Scientist: How does a small helical binder grip a surface where greasy and charged side chains lie side by side? Our target is a tetratricopeptide repeat protein from Chitinimonas, possibly just one domain of it.

Target: MGPWPGAAAVGEPLSSDTIRLLTEIGFAAAGRGLMAEAETIFSGLALLRPEAAFPYIGLAITRLNAGQPDEAVRVLERDGLSRCPGNIEIRVFLGLALRLARRGSESDKILLAVLAEAADHDAARLARALLGSP

Starting 64-residue minibinder: MTEEELRELMERKAEENPIARAIYDVTGGNAELAMSILALVERFIERAGDGDDERERERERERE

In silico complex, binder last:
Amino acid sequence: MGPWPGAAAVGEPLSSDTIRLLTEIGFAAAGRGLMAEAETIFSGLALLRPEAAFPYIGLAITRLNAGQPDEAVRVLERDGLSRCPGNIEIRVFLGLALRLARRGSESDKILLAVLAEAADHDAARLARALLGSP
Amino acid sequence: MTEEELRELMERKAEENPIARAIYDVTGGNAELAMSILALVERFIERAGDGDDERERERERERE
Repeated sequence: MGPWPGAAAVGEPLSSDTIRLLTEIGFAAAGRGLMAEAETIFSGLALLRPEAAFPYIGLAITRLNAGQPDEAVRVLERDGLSRCPGNIEIRVFLGLALRLARRGSESDKILLAVLAEAADHDAARLARALLGSP
Repeated sequence: MTEEELRELMERKAEENPIARAIYDVTGGNAELAMSILALVERFIERAGDGDDERERERERERE
């Protein structure tokens, strides 16, 4: 039996199933209002996968659910785009966060740039929906 | 799909799935927007366990 669930052995990576489960749990915690727990999970995932975009998007969603859209903007802009420069998904979620922070002009500029660069990206559908939204 | 059908689908998803709940709440109950975001989030979860990152780490170790 593995005696300590939070103690992956030094030098052993977490399995892909474990990382997927932690990601699911992080988003679930955000939806249940367990903000500290969600933040802990996504911050840990960002350390484990520093080039992946999803932990920063998870942190941003956690902040948006807490009614803190300016904090979500900071996470995506400062942390997410620093580690993942130019990432389309982070930029689209930044556009969402800016809109919720009542910074619609900034949001429009970012979302239009996404569409000019990557109209065929999966996230482009969300960018279009946000631009068509009041 | 009609707007009513989409709303009912999102409400059902949000009752059964905390991730869908989080997304639906963030959008203020906008089912169309929530579906778009949820699809991206589900792809993030799928990619979070992707072996591509693990394969790249293995290649780095092999070069040493």

Colleague: It has to cover hydrophobic groups without stranding charges. In the starting model, the binder's third helix lies across the target's F27, F54, I57, F93 and L126, with its second helix alongside. Every structure and binding effect here is computed, not measured.

Scientist: Can you help me understand how T27→V with F44→Q affects recognition?

Colleague: Predicted recognition improves, and both are carried forward. Binder position 27 makes no lasting contact either way. F44 lay against the target's F54, I57, E89 and F93. Q44 still touches F54 and I57, and hydrogen-bonds to E89 and the F54 backbone. An amide may suit this partly polar spot, but neither substitution can be credited alone.

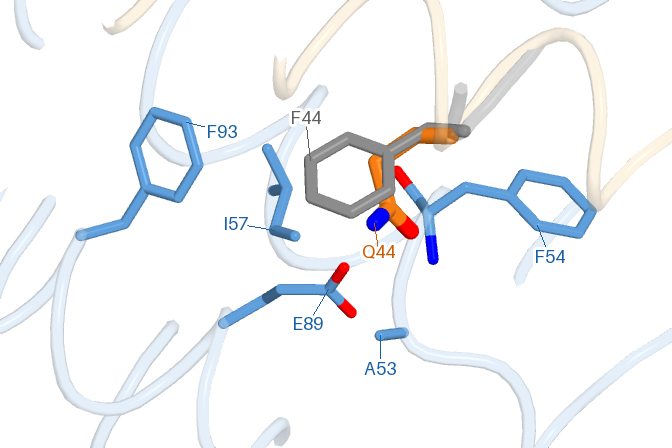
F44→Q near the target's F54, I57 and E89, with the old side chain gray, the new one orange and target residues blue. Dashes in these pictures mark polar contacts in a single prediction; only those that persist from model to model count as bonds in the text.

Scientist: Is Q44→L likely to hurt the interaction?

Colleague: No, it is predicted to stay about the same, so Q44 remains. Leucine gives up both hydrogen bonds but still meets the target's F54 and I57, suggesting that those bonds are dispensable when a nonpolar side chain fits.

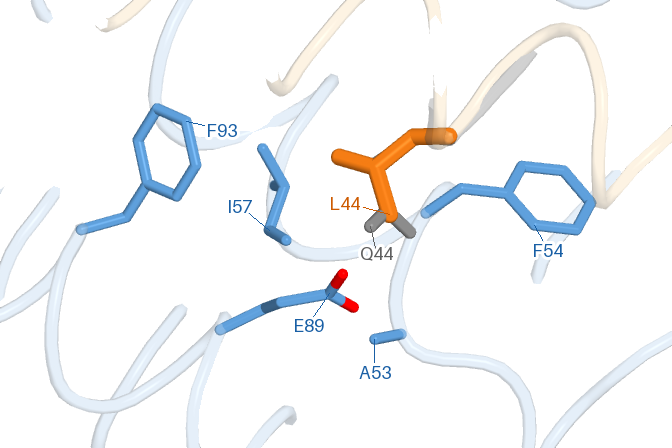
Q44→L beside the target's F54, I57 and E89.

Scientist: Summarise the binding consequence of V26→D with V41→F.

Colleague: Greatly reduced predicted binding, with no reliable placement of the binder. Its V26 touched the target's N65, and its V41 the target's F27. A partly buried charge or an oversized ring could be responsible.

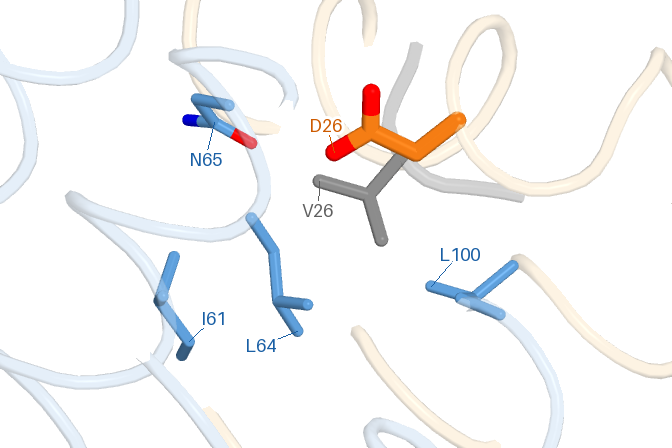
V26→D near the target's L64, N65 and L100.

Scientist: Is G49→N worse than the best design so far?

Colleague: Yes, it is predicted to be worse. G49, ending the binder's third helix, hydrogen-bonds through its backbone to the target's S16. Asparagine touches S16 but loses that bond. Glycine may allow a backbone shape that other residues adopt less easily.

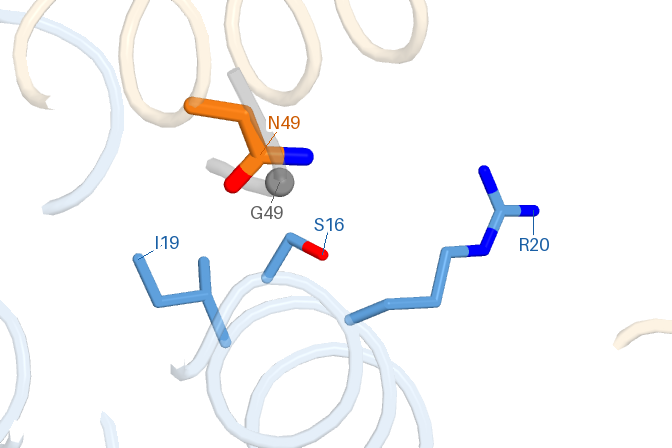
G49→N beside the target's S16, I19 and R20.

Scientist: How do Q44→P and D52→N together affect recognition?

Colleague: It suffers badly in the prediction, leaving no trustworthy binding arrangement. The binder's loop residue D52 only grazed the target's S16, whereas its Q44 sat against F54 and I57. Proline lacks the backbone NH a helix needs, making it the likelier culprit, though it isn't tested alone.

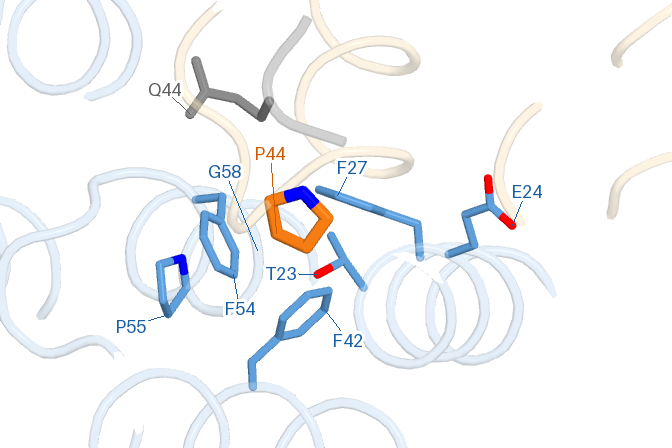
Q44→P, laid onto the earlier design's pose, near the target's T23, F27 and F54.

Scientist: Could you tell me whether I19→Y with G49→S hurts?

Colleague: Yes, the prediction says it does. Tyrosine touches the target's F27, as the binder's isoleucine did. Serine loses the backbone bond to the target's S16 and scarcely reaches it. That echoes asparagine, although tyrosine may share the blame.

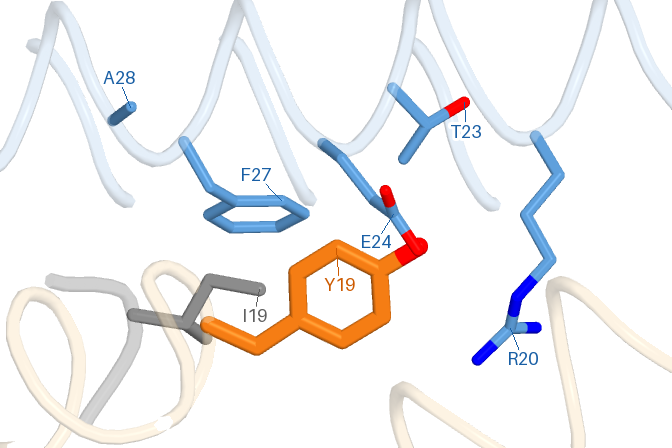
I19→Y near the target's E24, F27 and A28.

Scientist: What is the consequence of G49→T?

Colleague: Reduced predicted binding. Threonine touches the target's S16 and R20 and hydrogen-bonds to R20, but the backbone bond to S16 disappears, and the binder's Q44 loses contact with the target's I57. The new bond apparently cannot compensate.

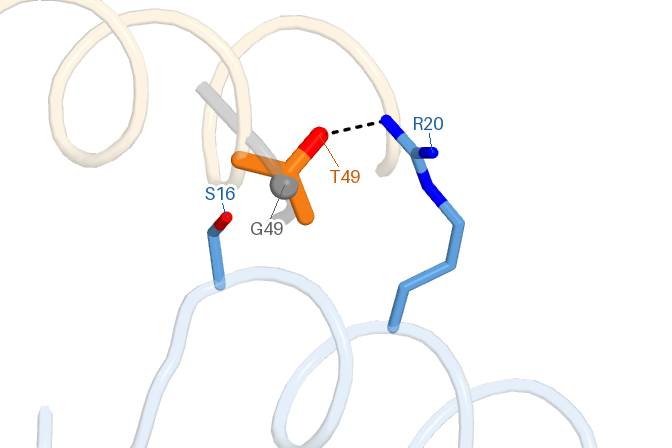
G49→T beside the target's S16 and R20.

Scientist: Does L40→W bind worse than the best design so far?

Colleague: Yes, in the prediction. L40, midway along the binder's third helix, nestles against the target's F93, A123 and L126. Tryptophan keeps F93 but reaches toward F54, I57 and E89, hydrogen-bonding to the last. The binder's Q44 loses its I57 contact and its R47 loses a salt bridge to E89, so the large ring probably crowds its neighbours.

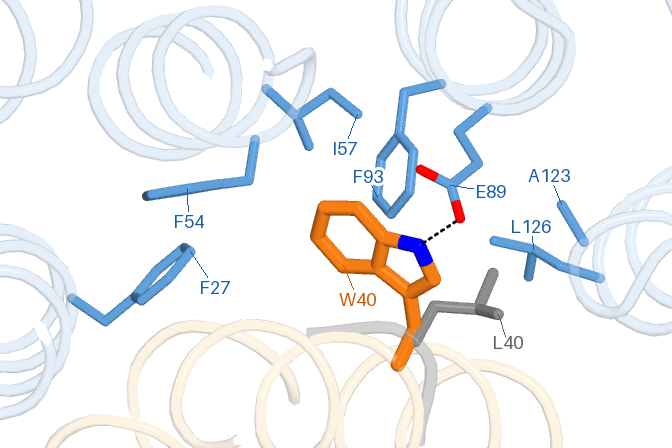
L40→W among the target's F54, E89, F93 and L126.

Scientist: What does S36→E do to recognition?

Colleague: Predicted recognition improves, and E36 is kept. Serine, in the binder's third helix, touched only the target's L126. Glutamate retains that contact and adds a salt bridge to the target's R125. Its length and negative charge seem well matched to this edge of the site.

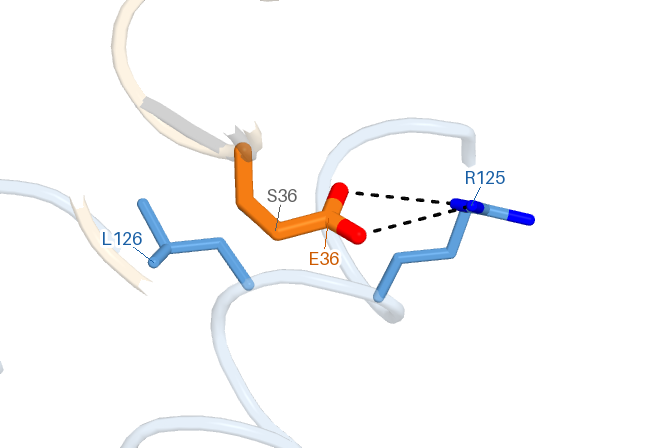
S36→E beside the target's R125 and L126.

Scientist: Is A22→Q with R57→Y likely to hurt?

Colleague: No, predicted binding is about level, and neither is adopted. In the binder's second helix, Q22 trades alanine's backbone bond to the target's N65 for contact with G31 and N65. Binder position 57 stays off the interface. The binder shifts, with gains and losses that may cancel.

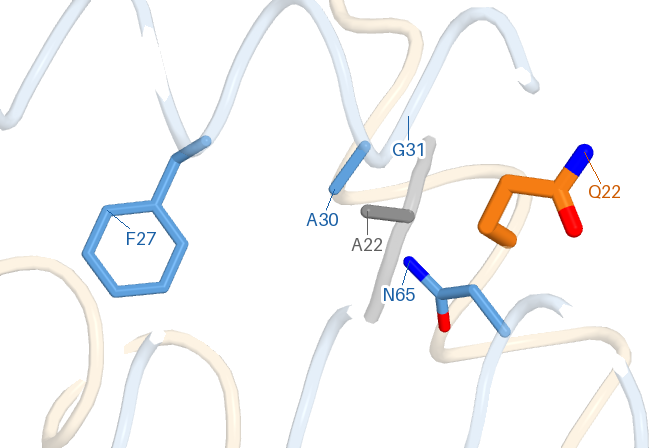
A22→Q near the target's G31 and N65.

Scientist: Sum up A39→R for me.

Colleague: Essentially unaltered predicted binding, so alanine stays. The binder's A39 had no regular partner. Arginine reaches the target's R125, but brings positive charges together, perhaps offsetting the added contact.

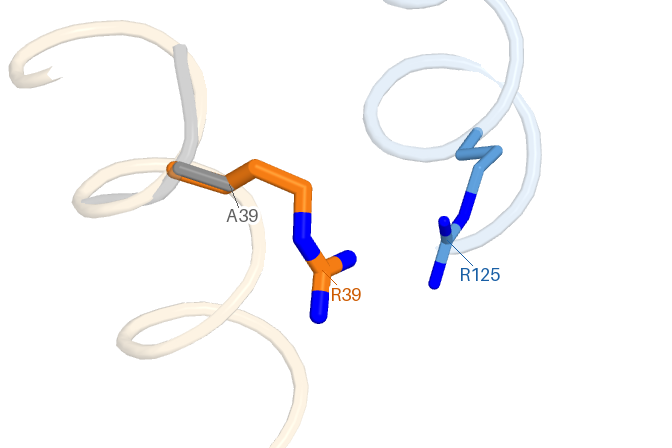
A39→R beside the target's R125.

Scientist: Is the G49→L variant worse than the best design so far?

Colleague: Yes, it is expected to be. Leucine touches the target's S16 and I19 but forfeits the backbone bond to S16. Polar and nonpolar replacements alike lose that bond, which points to backbone geometry as the constraint.

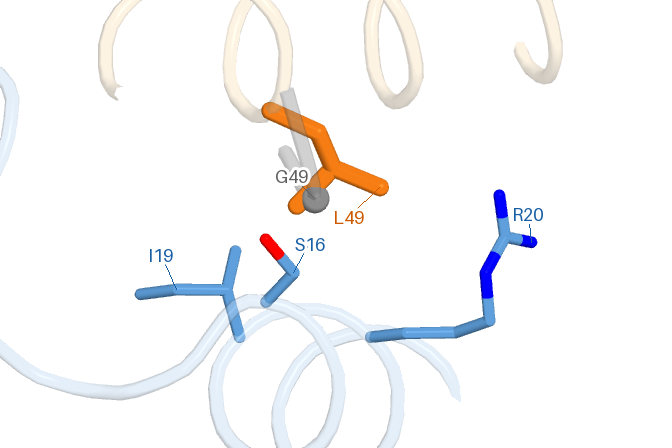
G49→L near the target's S16, I19 and R20.

Scientist: Help me understand the effect of E36→F.

Colleague: Modelled recognition suffers. Phenylalanine still touches the target's R125 and L126 and adds A129, but cannot form the salt bridge. Charge pairing seems to be worth more here than extra nonpolar surface.

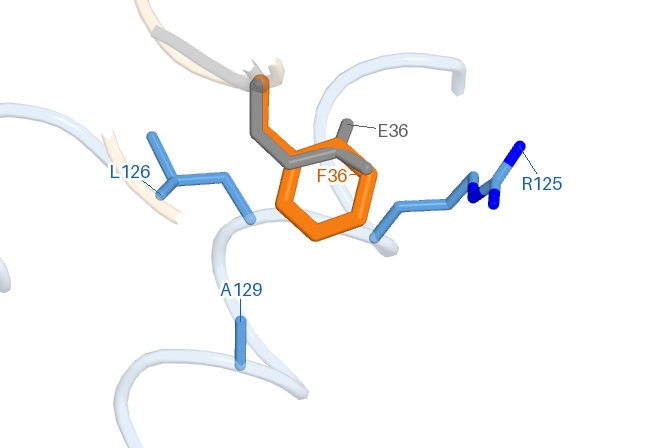
E36→F beside the target's R125, L126 and A129.

Scientist: Would M35→F hurt the interaction?

Colleague: No, it is predicted to help, and it is carried forward. Neither side chain, in the binder's third helix, consistently touches the target. The second helix adjusts, its P18 and A22 gaining the target's G31 while its V26 loses L64, but the contacts don't clearly explain the improvement.

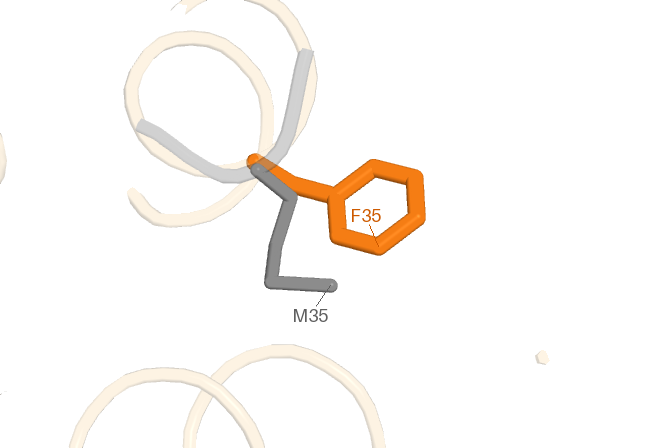
M35→F, with no target residue close enough to draw.

Scientist: Summarise the consequence of E36→N with G51→R.

Colleague: Sharply reduced predicted binding, and the binder shifts. The shorter, neutral N36 keeps the target's L126 but loses R125 and the salt bridge. In the binder's loop, G51 brushed the target's R49, while arginine finds no lasting partner. Losing the bridge plausibly matters, as with phenylalanine, but the loop substitution may contribute too.

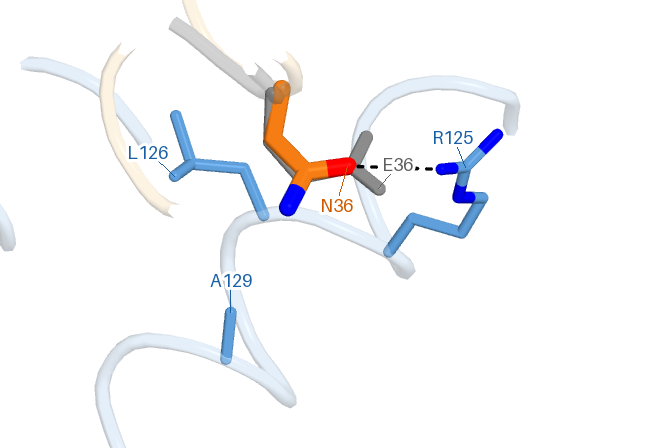
E36→N near the target's R125, L126 and A129.

Scientist: Is I19→L with V41→I worse than the best design so far?

Colleague: No, it is predicted to be better, and both are kept. Binder position 19 moves from the target's F27 to G31. I41, one carbon larger than valine, keeps the target's F27 and reaches I61, which the binder's I23 now also touches. The pair may fill this hydrophobic patch more snugly, though their shares can't be separated.

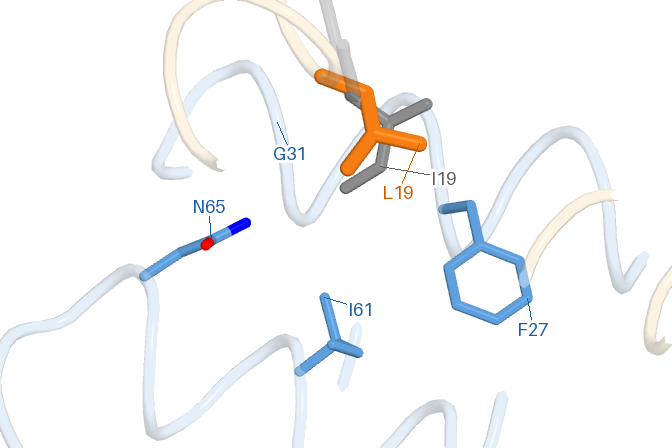
I19→L near the target's F27, G31 and I61.

Scientist: How does recognition respond to V26→P with I37→P?

Colleague: It is predicted to suffer severely, and the binder finds no dependable position. Its V26 touched the target's L100, and its I37 touched L96 and L126. A proline in each contacting helix probably disturbs both the fold and these contacts.

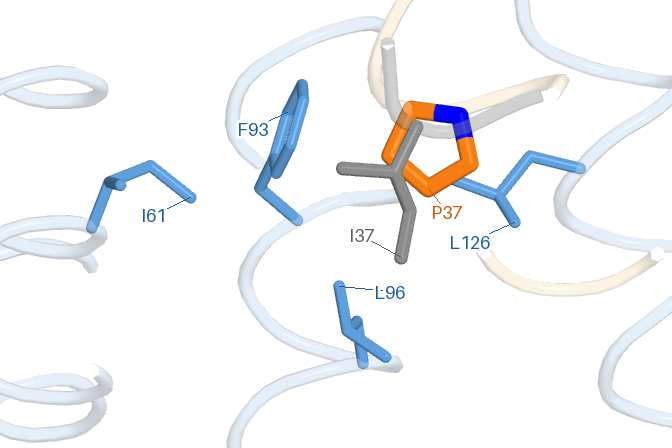
I37→P near the target's F93, L96 and L126.

Scientist: Is I41→Q with Q44→H likely to hurt?

Colleague: Yes, heavily, according to the prediction, which yields no credible complex. The binder's I41 covered the target's F27 and I61, and its Q44 met F54 and I57. An amide may be too polar for the first patch, or histidine's rigid ring may fit the second poorly.

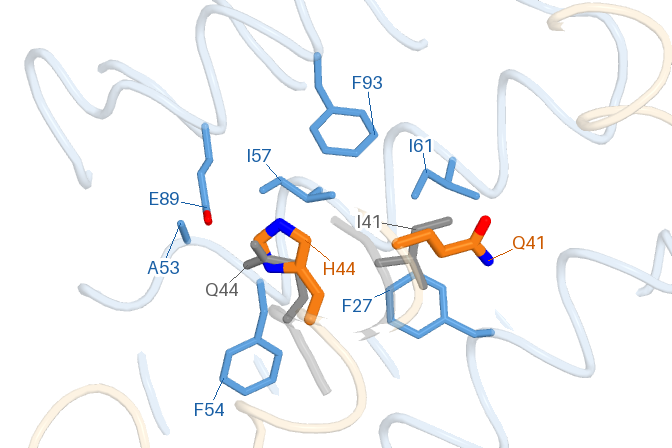
Q44→H and I41→Q near the target's F27, F54, I57 and I61.

Scientist: Which design comes out best overall?

Colleague: The one carrying I19→L, T27→V, M35→F, S36→E, V41→I and F44→Q. It is predicted to bind far better than the start, with a confidently modelled interface.

Its sequence: MTEEELRELMERKAEENPLARAIYDVVGGNAELAFEILALIERQIERAGDGDDERERERERERE

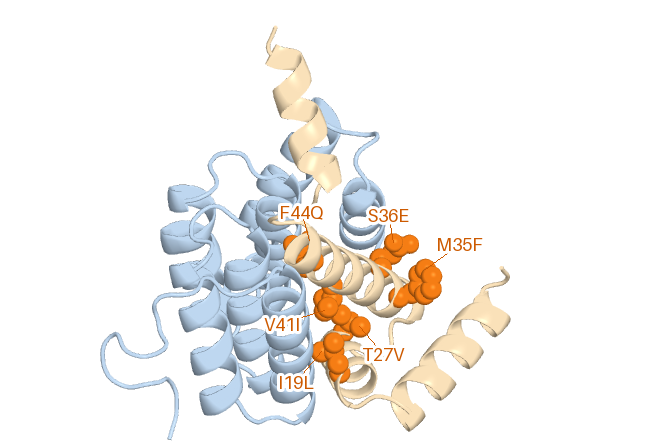
The final complex, with the target pale blue, the binder pale orange and side chains that differ from the start as orange spheres.

Scientist: So what does this target want from a binder?

Colleague: The predictions favor an intact helix with medium-sized aliphatic side chains at binder positions 37, 40 and 41, covering the target's F27, I61, F93, L96 and L126. Binder position 44 takes glutamine or leucine against the target's F54 and I57, while the binder's I45 and A48 extend the contact to the target's R20 and T23. The second helix adds small or aliphatic residues near the target's G31, I61 and L100.

Around that core, they favor glutamate at binder position 36 for the target's R125, and glycine at binder position 49 for the backbone bond to S16. The binder's R43 and R47 pair with the target's D122 and E89, though neither is varied. The predictions argue against tryptophan at 40, replacing G49 and losing the negative charge at 36. On the evidence of paired substitutions only, they also disfavor prolines within the contacting helices, aspartate at 26, and phenylalanine or glutamine at 41.